The starting design was a 71-residue minibinder directed at the 8-oxo-dGTP diphosphatase of Ligilactobacillus equi.

Target sequence: MTNTQIRAVAAVIGDGQGRYLMGRRKTDRIAGGKWEFPGGKVEAGESLREALKREIWEELGDQVEIGNLVCSTINHDYPWGQVTISFFAASLSSHHLKQVAASEFIWDTPEKLLQLDVLPASRSVLEELNGG

Starting design: QNIVFDKEMKEEFKEMVKKMSDKELKELSDFLNKELPDPKKTSEEWRKEITTAGDEELDFFMVLFQVMIIR

Structure prediction before any mutation:
Amino acid sequence: MTNTQIRAVAAVIGDGQGRYLMGRRKTDRIAGGKWEFPGGKVEAGESLREALKREIWEELGDQVEIGNLVCSTINHDYPWGQVTISFFAASLSSHHLKQVAASEFIWDTPEKLLQLDVLPASRSVLEELNGG
Amino acid sequence: QNIVFDKEMKEEFKEMVKKMSDKELKELSDFLNKELPDPKKTSEEWRKEITTAGDEELDFFMVLFQVMIIR
């Protein structure tokens, strides 16, 4: 039995008007062209919220106000260890989104975002935002 | 609220893994071999294990894949 624990965080960034931010992965990367919520891996010694603040600064060049947990993957004991992704509600501190990492960004309603080629865990989050 | 992967998402994921280029599959297998305990597997062994996985195992691989690729 192993103690492997792998954690990631992502931000469900809303504009207060029912629209949410997604970024498109660059085409030269694995799963290129697919859409995702911004986020990243949690590093040793970081809390989930610390990791998310760091990742949003790295990806968007902005500070973030982090709210409540929206969704997470179920934390099961798998033969290989544990893996989780936690999605937090968030809002950006500035109203200016700088292009840093993603090939493009979009703000749209969950209904419209579900029509994009969205990564699976992010698609599940959008379905929850769209009323379950 | 718990994230749920439906049948369509699972089939799409398996199809993506089936179609991965040698370079993409090597990136995935290197990650799996680094992060997971023994046994280590070849890229083709990982492709087969993932594409034939049962529901719970597939949930694990889908989450782990998204962890690998998230910034």

Structures and outcomes alike were computed, not measured, so every statement about binding is a prediction. Residues belong to the binder unless marked as the target's.

The binder's fourth helix lay across the target's strands, with Val63, Leu64 and Val67 against a hydrophobic surface including target Val83 and Ile85. Phe60 and Phe61 met the target loop bearing Trp80, while Phe65, Met68 and Ile69 gathered around target Ile30. The N-terminal segment made backbone hydrogen bonds with target Ser72. Each mutant was built on, and compared with, the best design so far, called the parent sequence.

## Mutant 1

F31L+V63I+L64V changed Phe31, which grazed target Lys41, and two residues resting on target Val83. Modelling placed the mutant level with the parent sequence, which was retained. Ile63 kept valine's contacts and Val64 lost target Ile6, suggesting some tolerance for aliphatic exchanges.

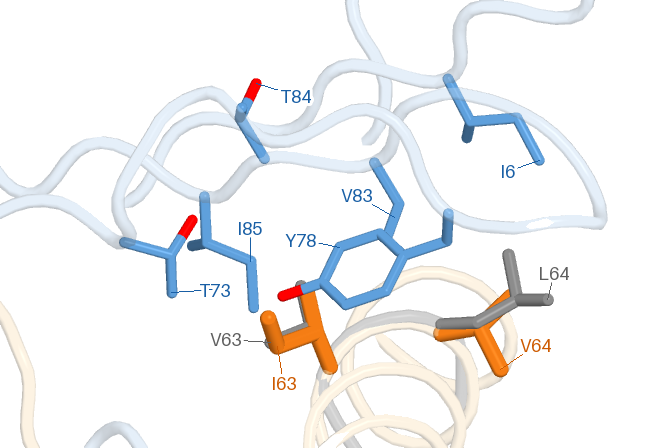
V63I+L64V near target Ile6, Val83 and Ile85, with old side chains gray, new ones orange and target residues blue. These views use one predicted model apiece and draw its polar contacts as dashes; some don't hold up in repeat predictions, and the text doesn't count them.

## Mutant 2

E24D+E49D shortened glutamates lying against target Ile30 and at the edge of target Trp80, respectively. Predicted binding paralleled that of the parent sequence, and neither mutation was kept. Asp24 still reached target Ile30, and Asp49 gave up only a marginal contact.

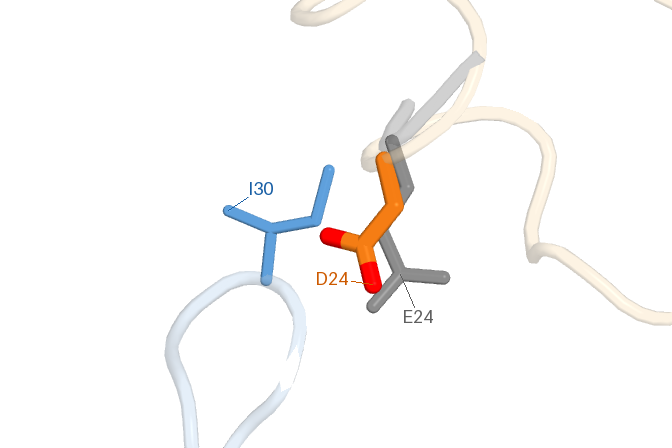
E24D beside target Ile30.

## Mutant 3

In L36N+D59L+I69Y, Leu36 had touched target Trp80, Asp59 had grazed target Tyr78, and Ile69 had met target Arg25, Ile30 and Leu119. Relative to the parent sequence, this was a poorer predicted binder. Asn36 hydrogen-bonded to target Thr4 and Tyr69 added target Ala31, while Pro37 lost target Trp80. These mixed changes offered no clear explanation.

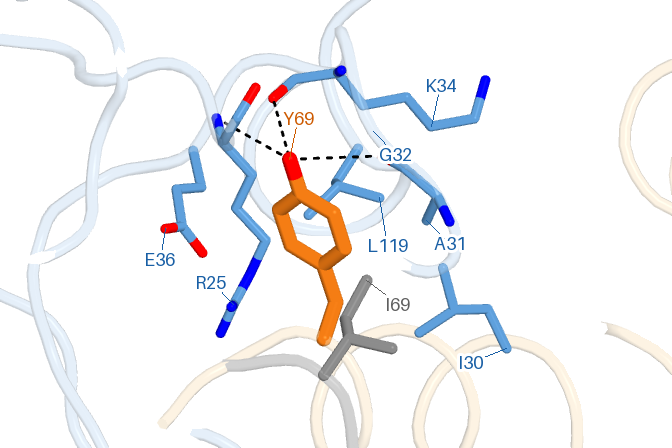
I69Y among target Arg25, Ile30, Ala31 and Leu119.

## Mutant 4

F5L+M9R+E27A replaced two residues covering target Pro120 and a glutamate skimming target Ile30. With these mutations, predicted affinity fell. Leu5 made only glancing contacts, Arg9 sat beside target Arg123, and Glu12 lost its salt bridge to that target arginine. Looser packing and charge repulsion may both have contributed.

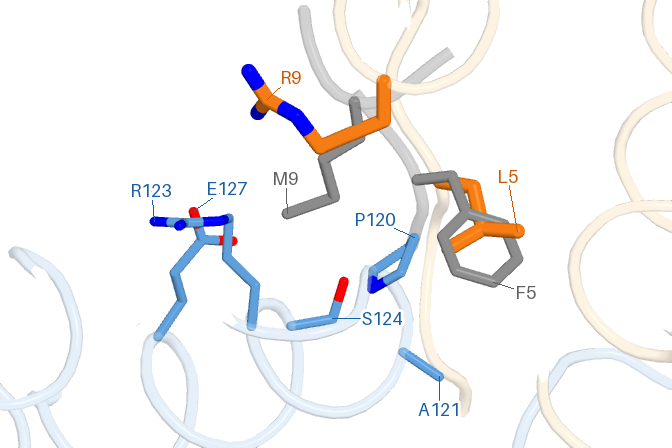
F5L+M9R near target Pro120, Ala121 and Arg123.

## Mutant 5

E27R+E35D altered Glu27, at the fringe of target Ile30, and Glu35, against target Ile6. The calculation placed the pair below the parent sequence. Asp35 largely withdrew, the Glu12 salt bridge disappeared, and Arg27 approached target Arg29, a possibly unfavorable pairing of charges.

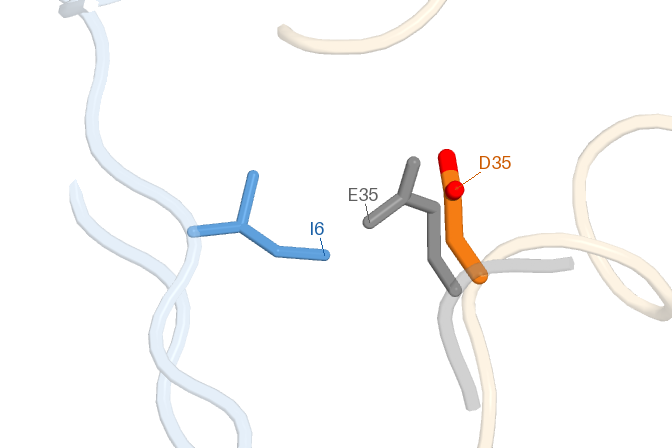
E35D beside target Ile6.

## Mutant 6

E56K+V63T changed Glu56, which brushed target Tyr78, and Val63, seated on target Thr73, Val83, Thr84 and Ile85. In predicted binding, the mutant outperformed the parent sequence and replaced it. Lys56 lay against target His76 and made a backbone hydrogen bond with target Tyr78, while Thr63, similar in shape to valine, kept the same neighbors. The added loop contacts may have helped, but neither mutation was tested alone.

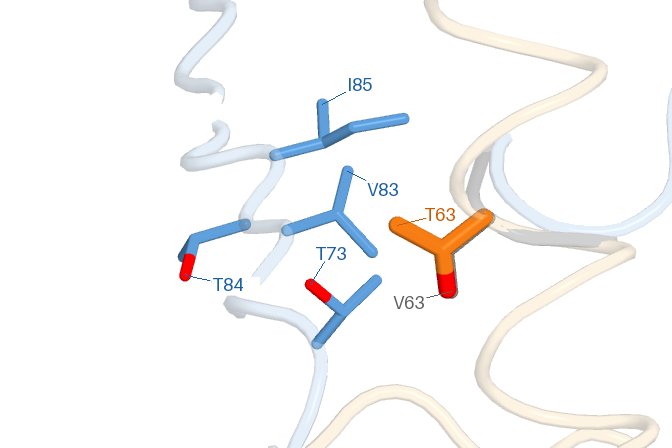
V63T against target Thr73, Val83, Thr84 and Ile85.

## Mutant 7

F31Q+E57D+D59T altered Glu57, on target Trp80, and two residues lightly touching the target's Lys41 (Phe31) or His76 and Tyr78 (Asp59). The result was a poorer predicted binder than the parent sequence. Asp57 held its contact, but Gln31 disengaged, Lys56 lost its hydrogen bond and Thr63 left target Ile85, suggesting a less well seated helix.

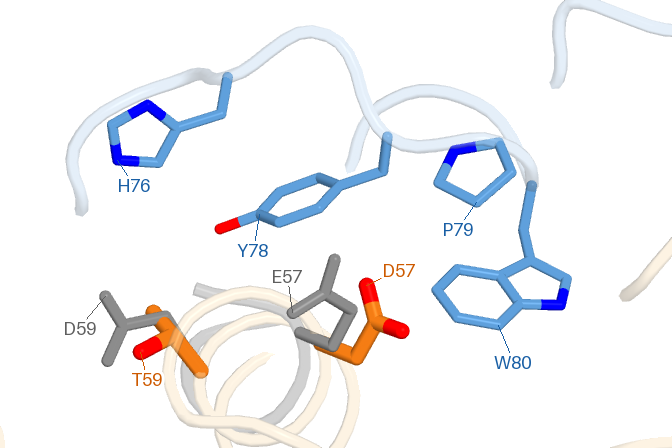
E57D+D59T near target His76, Tyr78 and Trp80.

## Mutant 8

E24M+E49K replaced the glutamates touching target Ile30 and skirting target Trp80. Computed affinity dropped. Met24 preserved its contact and Lys49 had no stable partner, so the contacts left the decline unexplained.

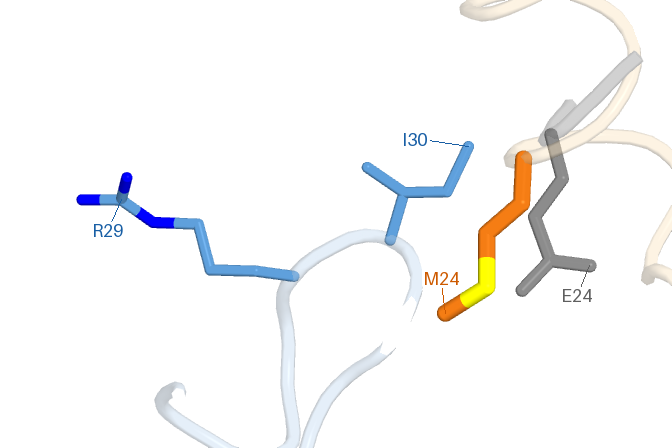
E24M near target Arg29 and Ile30.

## Mutant 9

F60L+F61Y exchanged both phenylalanines on target Trp80, of which Phe60 also met target Tyr78 and Val83. Modelling put the mutant about even with the parent sequence, which stayed in place. Leu60 settled against target His76 and Tyr78, and Tyr61 made no lasting contact. Leucine's alternative hydrophobic packing may have offset the losses.

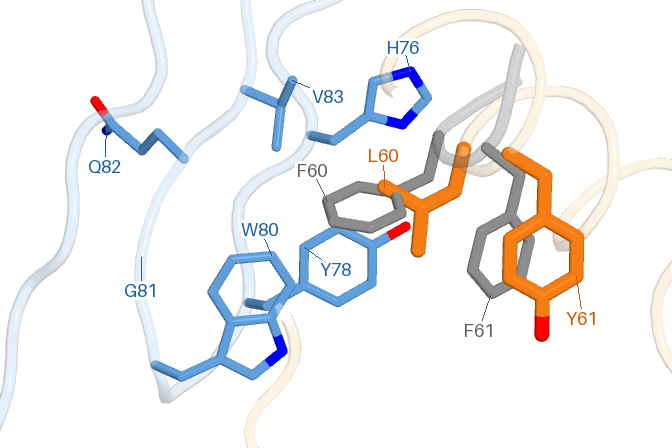
F60L+F61Y near target His76, Tyr78 and Trp80.

## Mutant 10

E24F+E27I put hydrophobic residues at positions contacting target Ile30 firmly and faintly, respectively. Predicted binding matched that of the parent sequence, and the pair was not adopted. Phe24 reached target Arg29 as well as Ile30, while Ile27 found no partner. Extra packing here appeared to offer little.

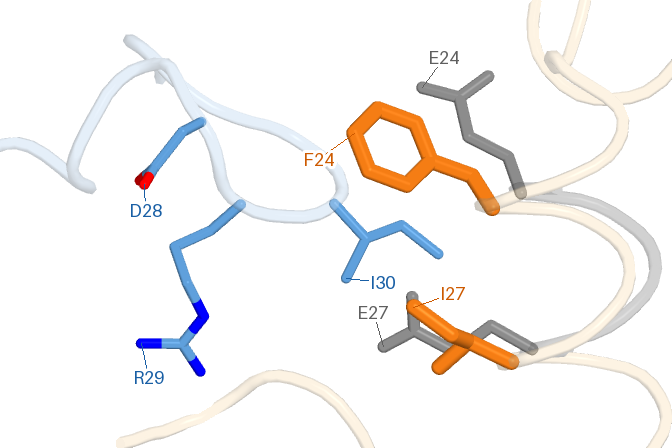
E24F+E27I near target Asp28, Arg29 and Ile30.

## Mutant 11

Q1I+F60W changed Gln1, which engaged target Ser72 and Glu128, and enlarged the ring on target Tyr78, Trp80 and Val83. Relative to the parent sequence, this made a far poorer predicted binder. Ile1 kept its backbone bond, Trp60 traded target Val83 for His76, and Glu57 and Phe61 lost target Trp80. The bulkier ring may have displaced its neighbors, although Q1I could also have contributed.

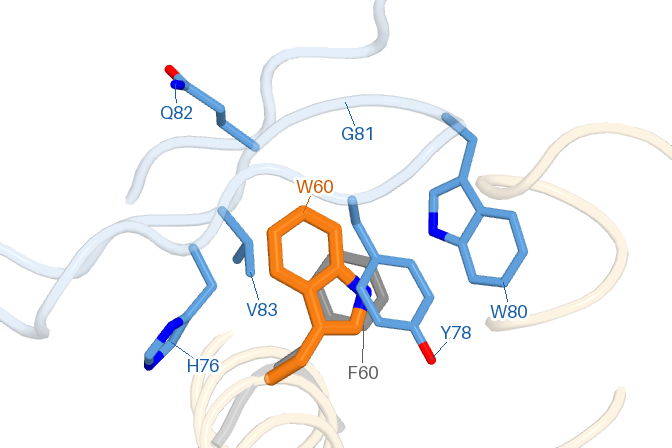
F60W among target His76, Tyr78, Trp80 and Val83.

## Mutant 12

F31L+F65S removed the rings grazing target Lys41 and covering target Ile30. Predicted affinity fell sharply. Neither new residue held a stable contact, and Glu24 also lost target Ile30. Since mutant 1 had tolerated F31L, losing Phe65's hydrophobic bulk was the likelier cause, though it was not isolated.

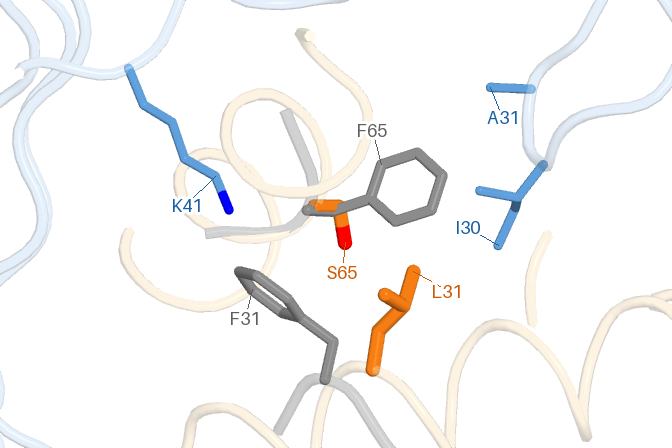
F31L+F65S near target Ile30, Ala31 and Lys41.

## Mutant 13

E24K+E57K+F60E changed the charge of one residue on target Ile30 and two on target Trp80. The calculation ranked the mutant far below the parent sequence. Lys24 stayed in contact, Lys57 detached, and Glu60 hydrogen-bonded to target Trp80. A carboxylate probably suited this largely aromatic patch poorly, though its share of the loss was unresolved.

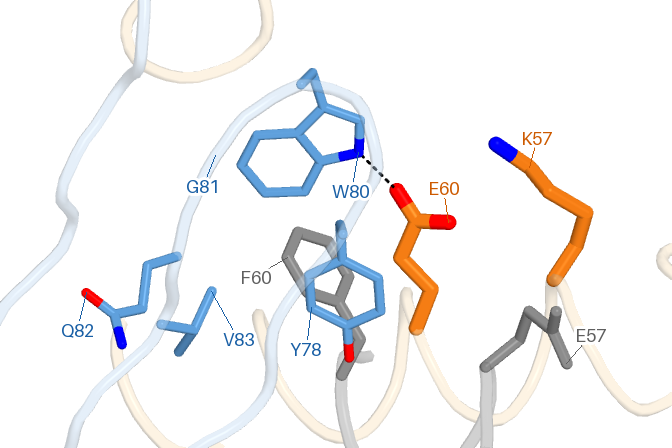
E57K+F60E near target Tyr78, Trp80 and Val83.

## Mutant 14

M9R+F60N+V67R replaced Met9, on target Pro120 and Arg123; Phe60, on the target's aromatic loop; and Val67, on target Ile6, Ala8, Lys41 and Ile85. In predicted binding, the mutant greatly underperformed the parent sequence. It could not be placed reliably on the target, so its contacts were unknown. Making three hydrophobic contact residues polar or charged plausibly disrupted the interface.

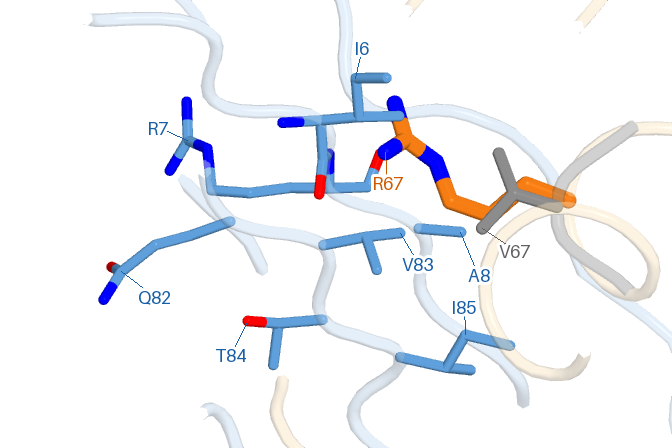
V67R laid onto the parent sequence's pose, near target Ile6, Ala8 and Ile85.

## Mutant 15

P37S+F61I+T63S changed two residues touching target Trp80 and the threonine on the target's strands. This produced a weaker predicted binder than the parent sequence. Ser37 and Ile61 lost steady contact, and Ser63 retained only target Val83. The smaller side chains probably left both surfaces less well covered.

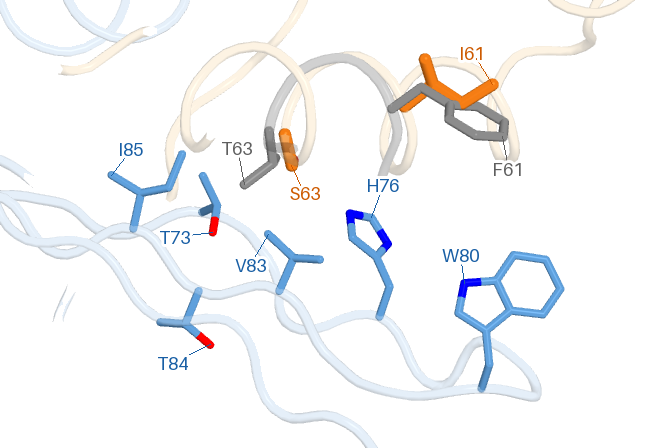
F61I+T63S near target Thr73, Trp80, Val83 and Ile85.

## Mutant 16

F5Y+D59Q+Q66E altered Phe5, on target Pro120 and Ala121; Asp59, skimming target His76 and Tyr78; and Gln66, against target Ile85 and Ala121. Predicted affinity rose, and the mutant became the parent sequence. Tyr5 kept the ring's contacts, and Glu66 preserved a hydrogen bond to the backbone of target Ala121 while touching target Pro120. Gln59 and Val4 now met target Ile74, with which Ile3 gained a backbone hydrogen bond. Extended pairing along the N-terminal segment may explain the gain, which could not be assigned to one mutation.

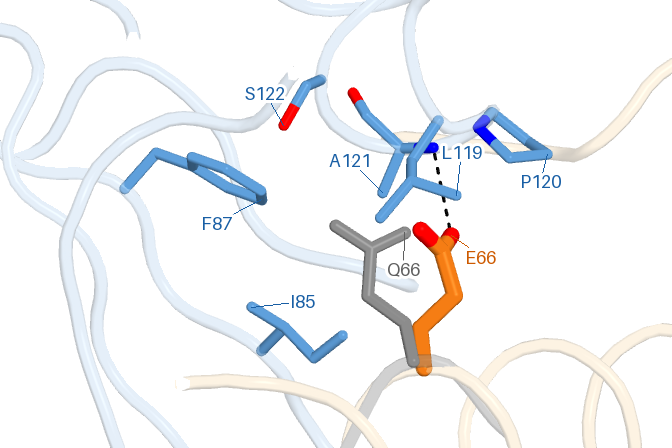
Q66E among target Ile85, Pro120, Ala121 and Ser122.

## Mutant 17

M20E+V67A changed Met20, in faint contact with target Ile30, and Val67, against target Ala8, Lys41 and Ile85. Modelling placed the mutant below the parent sequence. Glu20 had no stable partner and Ala67 reached only target Ile85, suggesting that alanine underfilled the site.

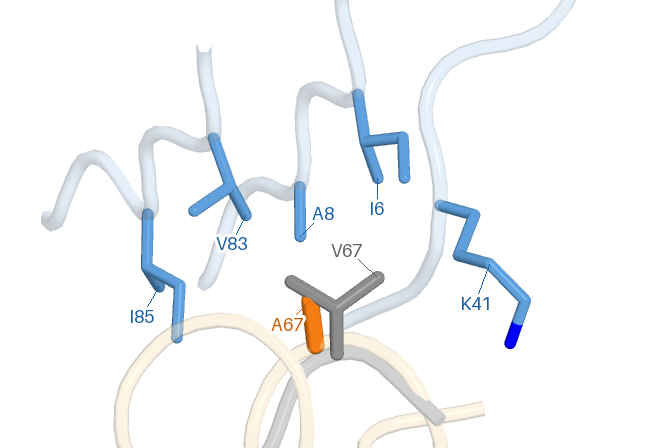
V67A near target Ala8, Lys41 and Ile85.

## Mutant 18

Q1R+N2V+F65L replaced Gln1, at target Cys71, Ser72 and Glu128; Asn2, on target Ile74; and Phe65, on target Ile30. Predicted binding fell far short of the parent sequence's. Val2 held its contact, but Arg1 kept only its backbone bond and Leu65 scarcely reached target Ile30. As in mutant 12, this suggested a need for the ring at position 65, without isolating it.

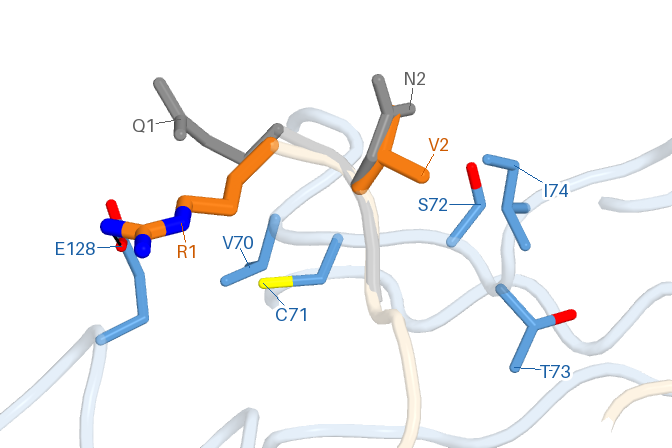
Q1R+N2V near target Cys71, Ser72, Ile74 and Glu128.

## Mutant 19

E35H+I69D changed Glu35, which brushed target Thr4 and Ile6, and Ile69, nestled among target Arg25, Ile30 and Leu119. Relative to the parent sequence, the pair gave a poorer predicted binder. His35 made a backbone hydrogen bond with target Thr4, and Asp69 traded isoleucine's contacts for a salt bridge to target Arg29. These polar links apparently did not repay the lost packing.

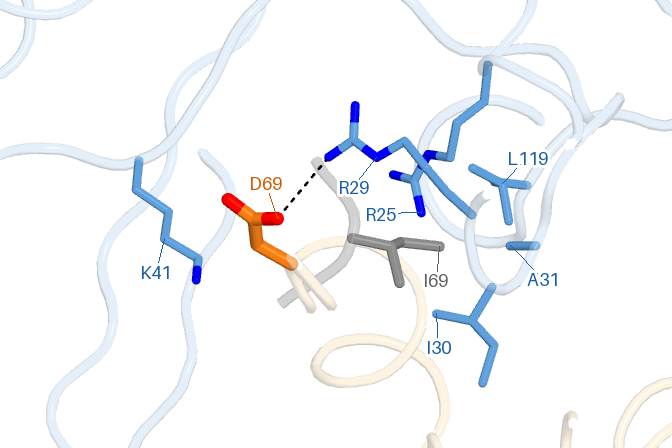
I69D near target Arg25, Arg29, Ile30 and Leu119.

## Final design and target preferences

The best design was mutant 16, carrying F5Y+E56K+D59Q+V63T+Q66E relative to the start. Its predicted binding was far better than the starting design's, and its interface was modelled with confidence.

Final sequence: QNIVYDKEMKEEFKEMVKKMSDKELKELSDFLNKELPDPKKTSEEWRKEITTAGDKELQFFMTLFEVMIIR

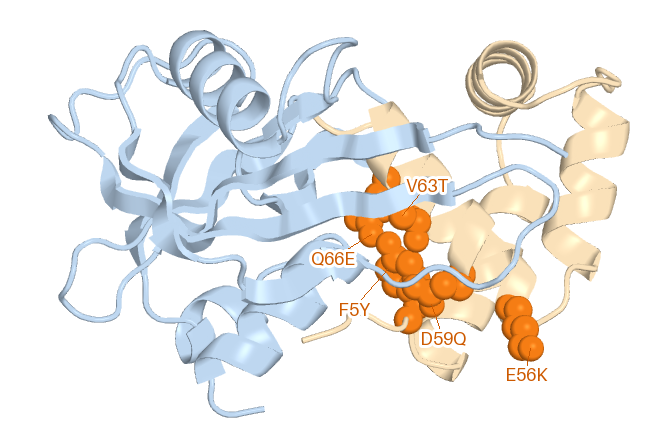
The final complex, with the target pale blue, the binder pale orange and side chains that differ from the start as orange spheres.

The predictions favored a largely hydrophobic face on the fourth helix: Phe65 and Ile69 around target Ile30, Val67 on target Ala8 and Ile85, and a beta-branched residue at 63 over the target's strands. Position 60, beside target Tyr78, accepted phenylalanine or leucine. A second anchor paired the N-terminal backbone with target Ser72 and Ile74, while an aromatic residue at 5 and Met9 covered target Pro120. Long polar side chains suited the borders, with Lys56, Gln59 and Glu66 meeting target His76, Ile74 and Ala121, respectively.

Because mutations always came in groups, these preferences remained inferences. The predictions argued against shrinking the side chains at 65 or 67, serine at 63, tryptophan or polar residues at 60, charge at 67 or 69, and arginine beside target Arg123. They generally favored preserving close packing over trading it for a new hydrogen bond or salt bridge.